Researcher: An alanine on a loop marks this site, with exposed backbone around it and a partly nonpolar helix alongside. The target is a heavy metal-associated domain protein from Anaerococcus, and the binder is a nanobody, numbered sequentially along its chain.

The target sequence: MKKKFKIEGLLCANCGNKIEEEIKNLAGVNDANVSFLTEKVKLDLADDANVDEILDMCNKIADKIEPGSKIISK

The starting nanobody: QLQLVESGGGLVQAGGSLRLSCTASGSEKSMGWFRQGPGKEREFVAYILFSIDLTYYADSVKGRFTISRDNAKNTLYLQMNSLKSEDTAVYYCAAKDEKYPSLDVWGKGTRVTVSS

How do they meet?

Modeller: All structures and binding effects here are computed, and none is measured. The binder's F34, Y47, K96 and D104 gather around the target stretch from N25 to V29. Its CDR2 region, including L49, L54 and Y56, covers the target helix carrying M57, K60 and I61. Each design is compared with the baseline, the best sequence so far.

Researcher: What does Y47T do, at the edge of CDR2?

Modeller: Predicted affinity rises, and this becomes the baseline. The tyrosine hydrogen-bonds to the target backbone at N25 and A27 and rests against L26 and A27, while threonine only grazes M57. Elsewhere, binder D53 gains a backbone hydrogen bond to target K64, binder F44 loses one to target E53, and binder K96 leaves target L26. With so much lost, the contacts do not readily explain the gain.

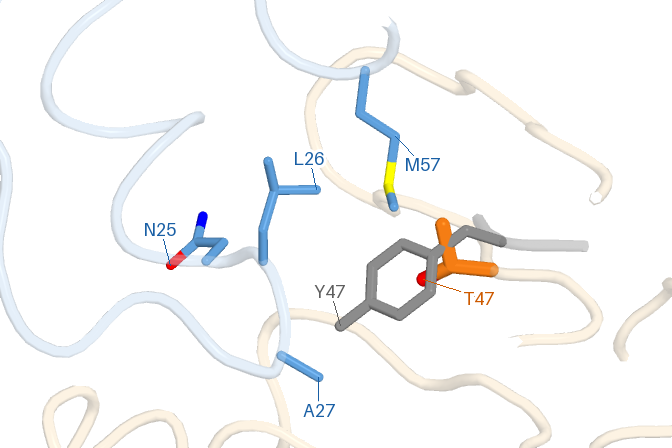
Y47T near target N25, L26, A27 and M57, with the old side chain gray, the new one orange and target residues blue. Dashes in these pictures mark polar contacts in a single prediction; some don't hold up in repeat predictions, and the text doesn't count them.

Researcher: And K29T, in CDR1?

Modeller: Predicted binding is essentially unchanged, so K29 stays. Lysine lies against target N25, whereas threonine hydrogen-bonds to it, apparently an even trade.

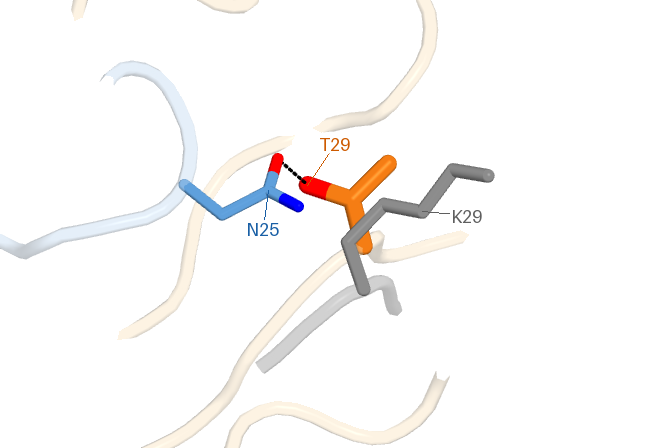
K29T beside target N25.

Researcher: What about K29S+K96Q+P101R+D104M, mostly in CDR3?

Modeller: Predicted affinity falls sharply, and the baseline stands. No reliable binding arrangement emerges, so the new contacts are unknown. In the baseline, K96 and D104 hydrogen-bond to the target backbone at V29 and G28, respectively. Losing those bonds could matter, but no single mutation can be blamed.

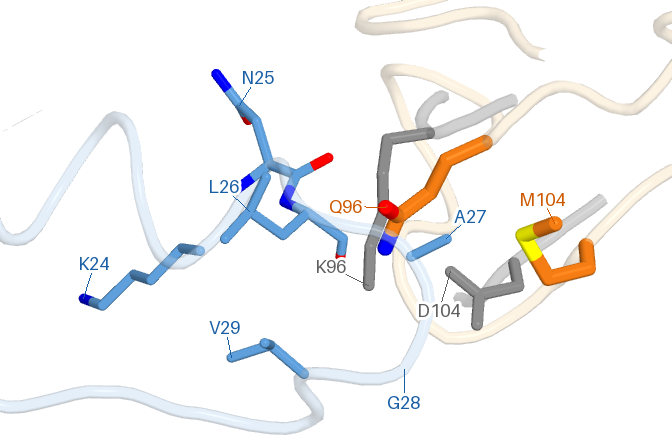
K96Q and D104M with the target stretch from K24 to V29.

Researcher: How does S30G+T47Y+Y56H+S102L fare?

Modeller: It is expected to enhance affinity, and all four mutations carry forward. Glycine gives up the serine's hydrogen bond to the backbone of target N25. The restored Y47 bonds to the target backbone at N25 and A27 and lies against L26, A27 and M57. H56 still meets target M57 and K60 but lacks the tyrosine's bond to D56. L102 settles against target N30, which serine scarcely reaches. The gain belongs to the set, so it does not show that tyrosine beats threonine at position 47.

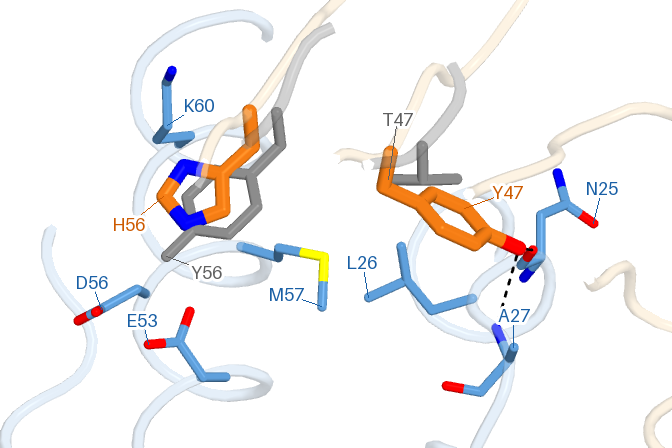
Y56H and T47Y among target N25, L26, A27, E53, D56, M57 and K60.

Researcher: What happens with G30D+L49H+K96T+L102T?

Modeller: Predicted binding is greatly reduced, and the set is dropped. The binder cannot be placed with confidence. Histidine puts a polar ring where L49 meets target N25, L26 and I61, and threonine is probably too short to replace K96's bond to the target backbone. Either could contribute.

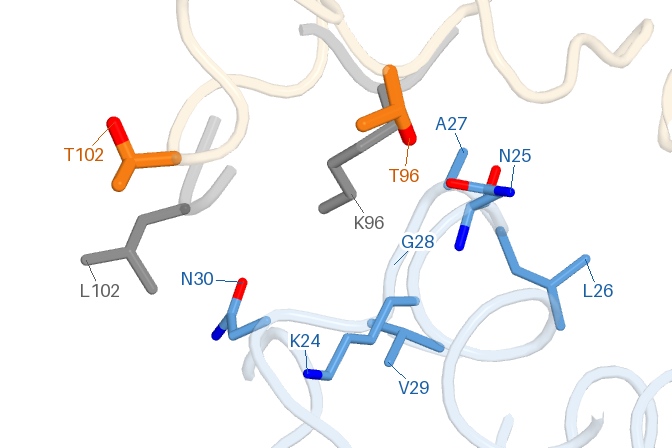
K96T and L102T, laid onto the earlier design's pose, with target K24 through N30.

Researcher: And P101L alone, in CDR3?

Modeller: Predicted affinity is much lower, so proline stays. Proline only brushes target N30, and leucine only brushes V29, so contacts do not explain the loss. Proline restricts the backbone and may hold CDR3 in a useful shape.

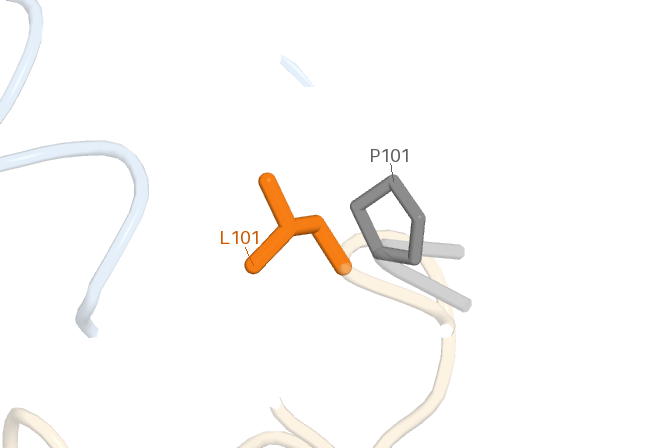
P101L, with no target residue close enough to be drawn.

Researcher: What comes of L54S+T55I+H56Y+K96R?

Modeller: This design is predicted to diminish binding severely and is set aside. Its placement on the target is uncertain. Serine removes most of the side chain that lies along target K60, I61 and K64, while arginine changes the group offered to the backbone of target V29. Their effects cannot be separated from those of the other mutations.

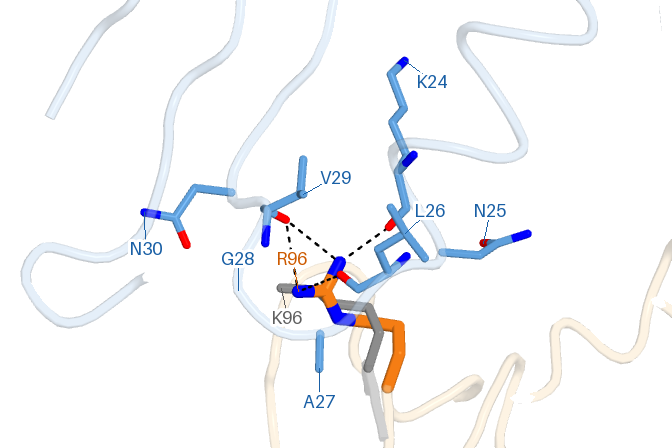
K96R with target K24 through N30.

Researcher: What does D104N do, near the end of CDR3?

Modeller: Predicted affinity falls steeply, and D104 is kept. Aspartate sits against target A27 and hydrogen-bonds to the backbone of G28, whereas asparagine hardly touches either. Binder D53 also loses its backbone bond to target K64. The side chains are similar in size, which suggests that the carboxylate matters, perhaps as a stronger acceptor for a backbone NH.

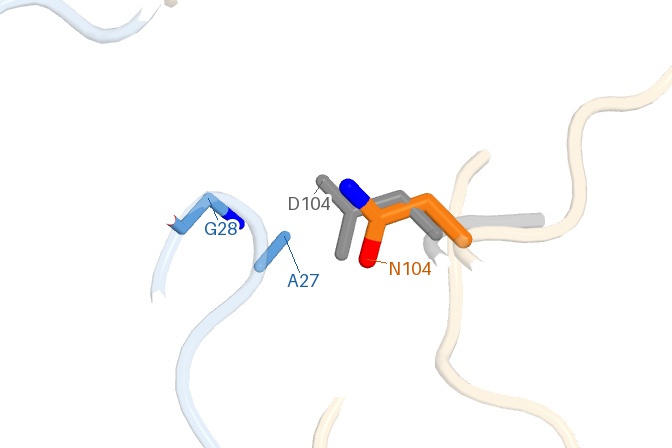
D104N beside target A27 and G28.

Researcher: How about L49M+I52Q+L54R+L102I?

Modeller: Predicted affinity is far lower, and the baseline holds. There is no dependable model of this complex. Binder L49, I52 and L54 all touch target I61 in the baseline, so polar replacements may disrupt a nonpolar cluster. Arginine would also bring positive charge near target K60 and K64.

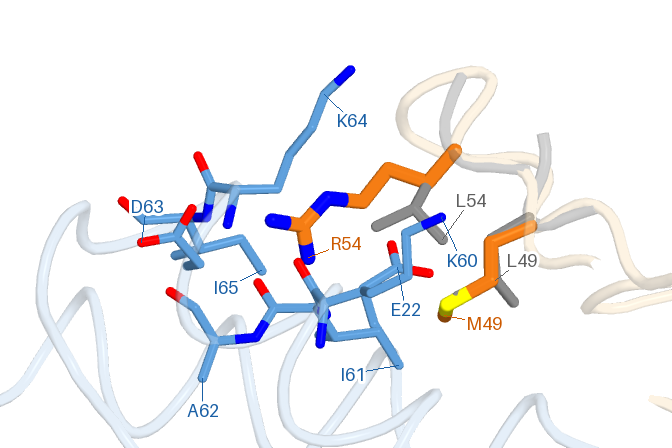
L49M and L54R, laid onto the earlier design's pose, with target E22 and K60 through I65.

Researcher: And K29F+S51A+L102D+D104R?

Modeller: The combination is expected to reduce affinity greatly and is not kept. F29 still rests on target N25, but A51 loses the hydrogen bond to target E22, and D102 scarcely reaches target N30. R104 lies against target A27 and G28 and forms a salt bridge with D48, while giving up the G28 backbone bond. Binder K96 gains a bond to the backbone of target K24. The new interactions apparently cannot offset the losses.

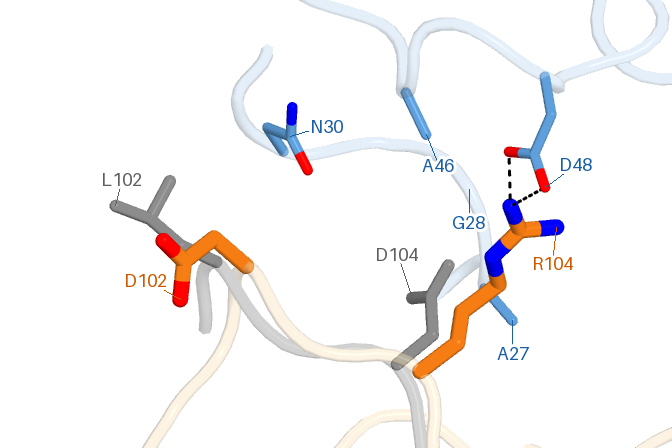
D104R and L102D with target A27, G28, N30, A46 and D48.

Researcher: What about S51A by itself, in CDR2?

Modeller: Predicted binding is improved, making this the baseline. Serine hydrogen-bonds to target E22, and alanine makes only glancing contact. That bond may be worth little, since both partners must give up water to form it, but the contacts alone do not explain the gain. The previous design's loss therefore probably comes from its other mutations.

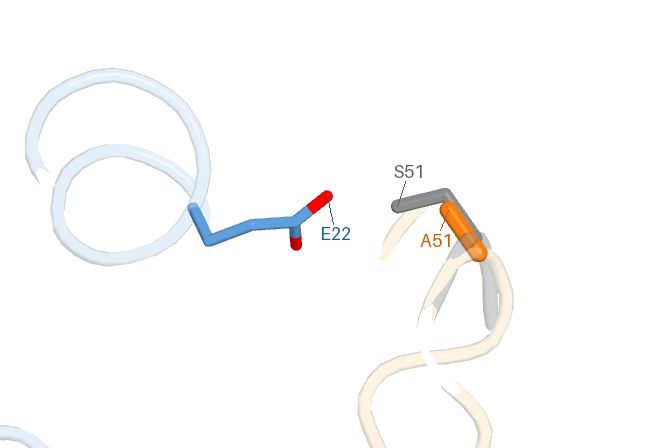
S51A beside target E22.

Researcher: What does L49F do, also in CDR2?

Modeller: It is predicted to diminish binding sharply, so leucine remains. Phenylalanine keeps contact with target L26 and I61 but loses N25. Binder F34 and Y47 no longer lie against target A27, and binder H56 switches its hydrogen bond from target E53 to D56. Binder F44 gains a backbone bond to target E53, and binder I52 reaches target I65. The larger ring may shift the binder toward the helix at the loop's expense.

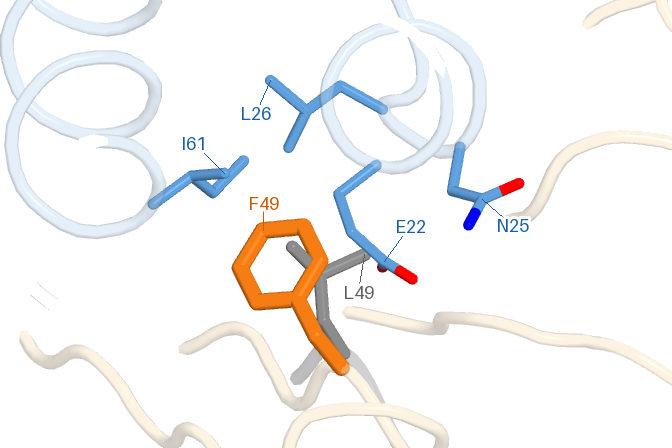
L49F among target E22, N25, L26 and I61.

Researcher: And Y47E?

Modeller: Predicted affinity is lower, and tyrosine stays. Glutamate still touches target L26 and M57 and bonds to the A27 backbone, but loses the N25 bond and the packing against A27. Binder T55 gains a backbone bond to target K60. Threonine loses more contacts yet fares well in the starting sequence, so the likelier problem is a charge beside nonpolar side chains.

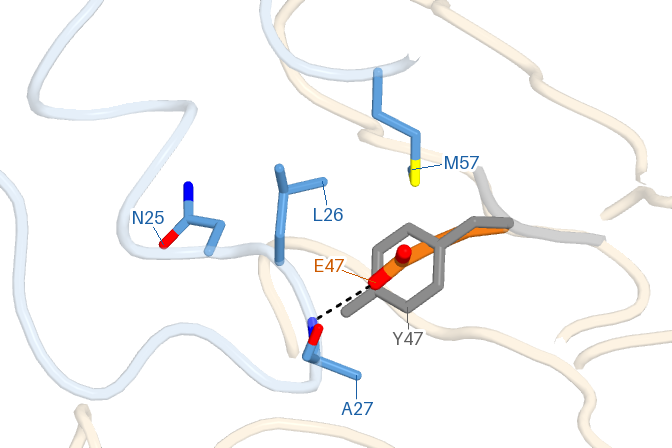
Y47E with target N25, L26, A27 and M57.

Researcher: How does D104M fare alone?

Modeller: Predicted binding is reduced, so aspartate stays. Methionine preserves contact with target A27 but loses the G28 backbone bond, while binder K96 gains a bond to the backbone of target K24. The retained packing may be why this costs less than asparagine does.

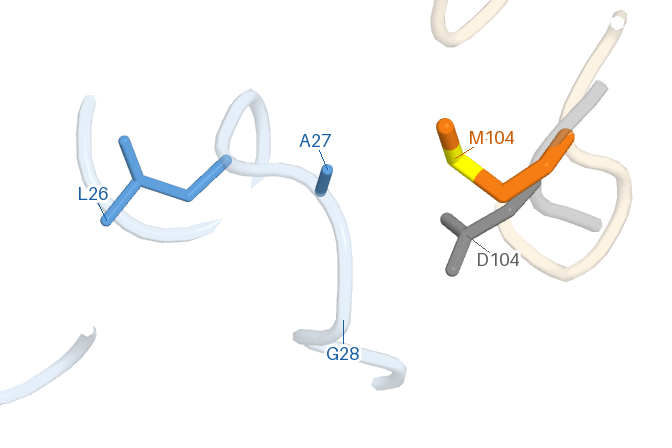
D104M beside target L26, A27 and G28.

Researcher: What about L102W, in CDR3?

Modeller: Predicted affinity is about level, and the baseline keeps leucine. Tryptophan only skims target N30, where leucine sits snugly, suggesting that this contact contributes little.

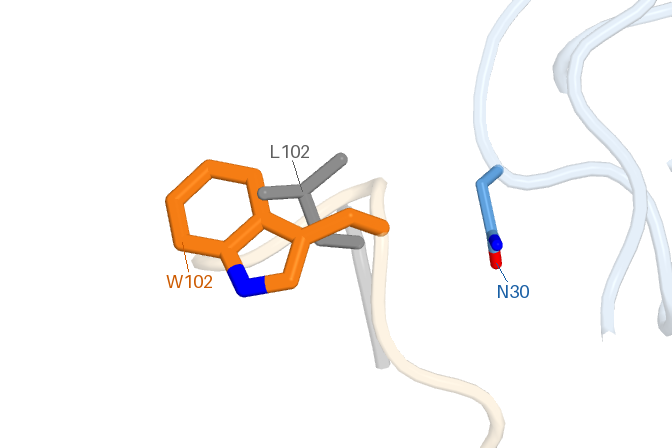
L102W beside target N30.

Researcher: What happens with Y47I+L49H+K96Q+D104W?

Modeller: Predicted affinity falls a long way, and nothing carries forward. The binder finds no convincing position. Its Y47, K96 and D104 all hydrogen-bond to the target backbone in the baseline, so replacing them together plausibly releases the loop, with L49H a further possible cost.

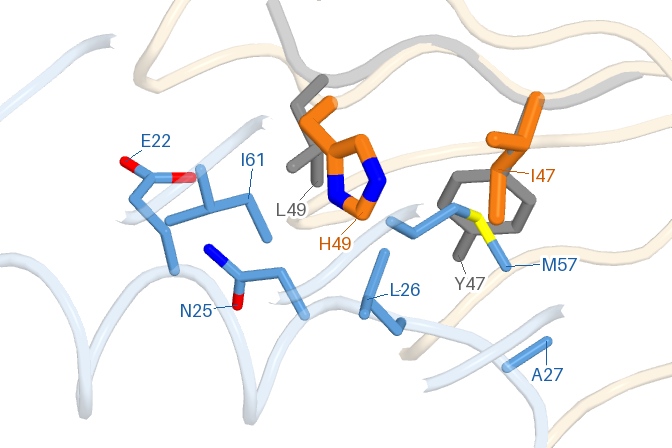
Y47I and L49H, laid onto the earlier design's pose, with target E22, N25, L26, A27, M57 and I61.

Researcher: And G30Q+Y47W+L54Y+D104F?

Modeller: It is expected to reduce affinity heavily, leaving the baseline in place. The complex is too uncertain to assign contacts. Every replacement is larger, so crowding is possible, and a phenylalanine side chain cannot make D104's hydrogen bond to target G28.

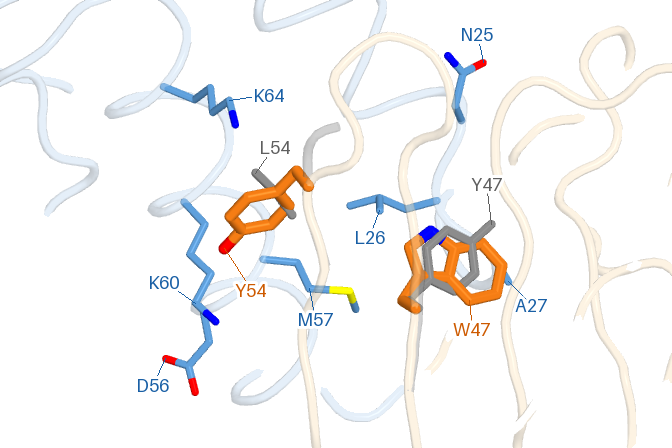
Y47W and L54Y, laid onto the earlier design's pose, with target N25, L26, A27, D56, M57, K60 and K64.

Researcher: How about Y47I+L49I+L102M+D104Y?

Modeller: Predicted binding is strongly reduced, and the set is dropped. No trustworthy arrangement shows the new contacts. The binder loses the Y47 hydroxyl and D104 carboxylate that engage the target backbone, and isoleucine branches differently from leucine beside target L26 and I61. Which matters most is unresolved.

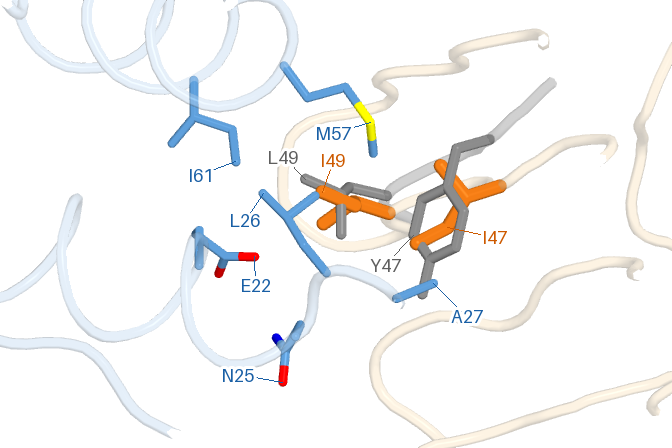
Y47I and L49I with target E22, N25, L26, A27, M57 and I61.

Researcher: Which design is best overall?

Modeller: The one carrying S30G+S51A+Y56H+S102L, with position 47 back at its original tyrosine. Its predicted affinity is much higher than the starting nanobody's, and its interface is modelled with confidence.

Its sequence: QLQLVESGGGLVQAGGSLRLSCTASGSEKGMGWFRQGPGKEREFVAYILFAIDLTHYADSVKGRFTISRDNAKNTLYLQMNSLKSEDTAVYYCAAKDEKYPLLDVWGKGTRVTVSS

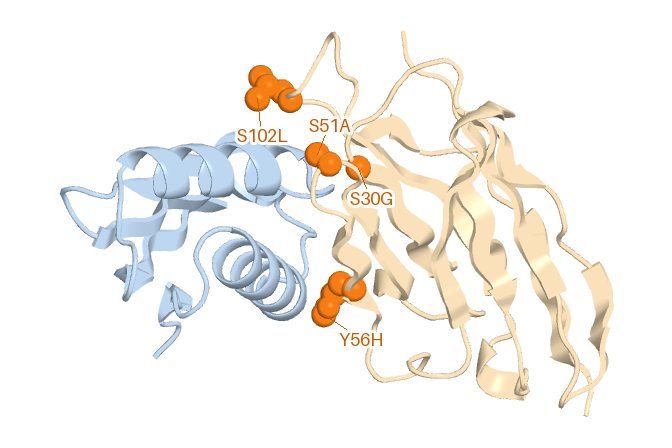
The final complex, with the target pale blue, the binder pale orange and side chains that differ from the start as orange spheres.

Researcher: What does this target want from a binder?

Modeller: At the target loop, the predictions favor side chains that bond to backbone. Binder D104, facing target G28, has the clearest support. Binder K96 bonds to target V29, though it is only ever changed alongside other residues. Binder Y47 engages target N25 and A27, but threonine also serves there in the starting sequence.

At the helix, they favor aliphatic side chains around target I61: leucine at binder position 49 and, less certainly, I52 and L54. Binder H56 adds hydrogen bonds to target E53 and K60 in the final model. Alanine is preferred to serine at binder position 51, and proline to leucine at 101, while 29 and 102 allow some variation.

The predictions argue against a negative charge at binder position 47, a bulky ring at 49, losing the carboxylate at 104, or replacing several of the loop's hydrogen-bonding partners at once.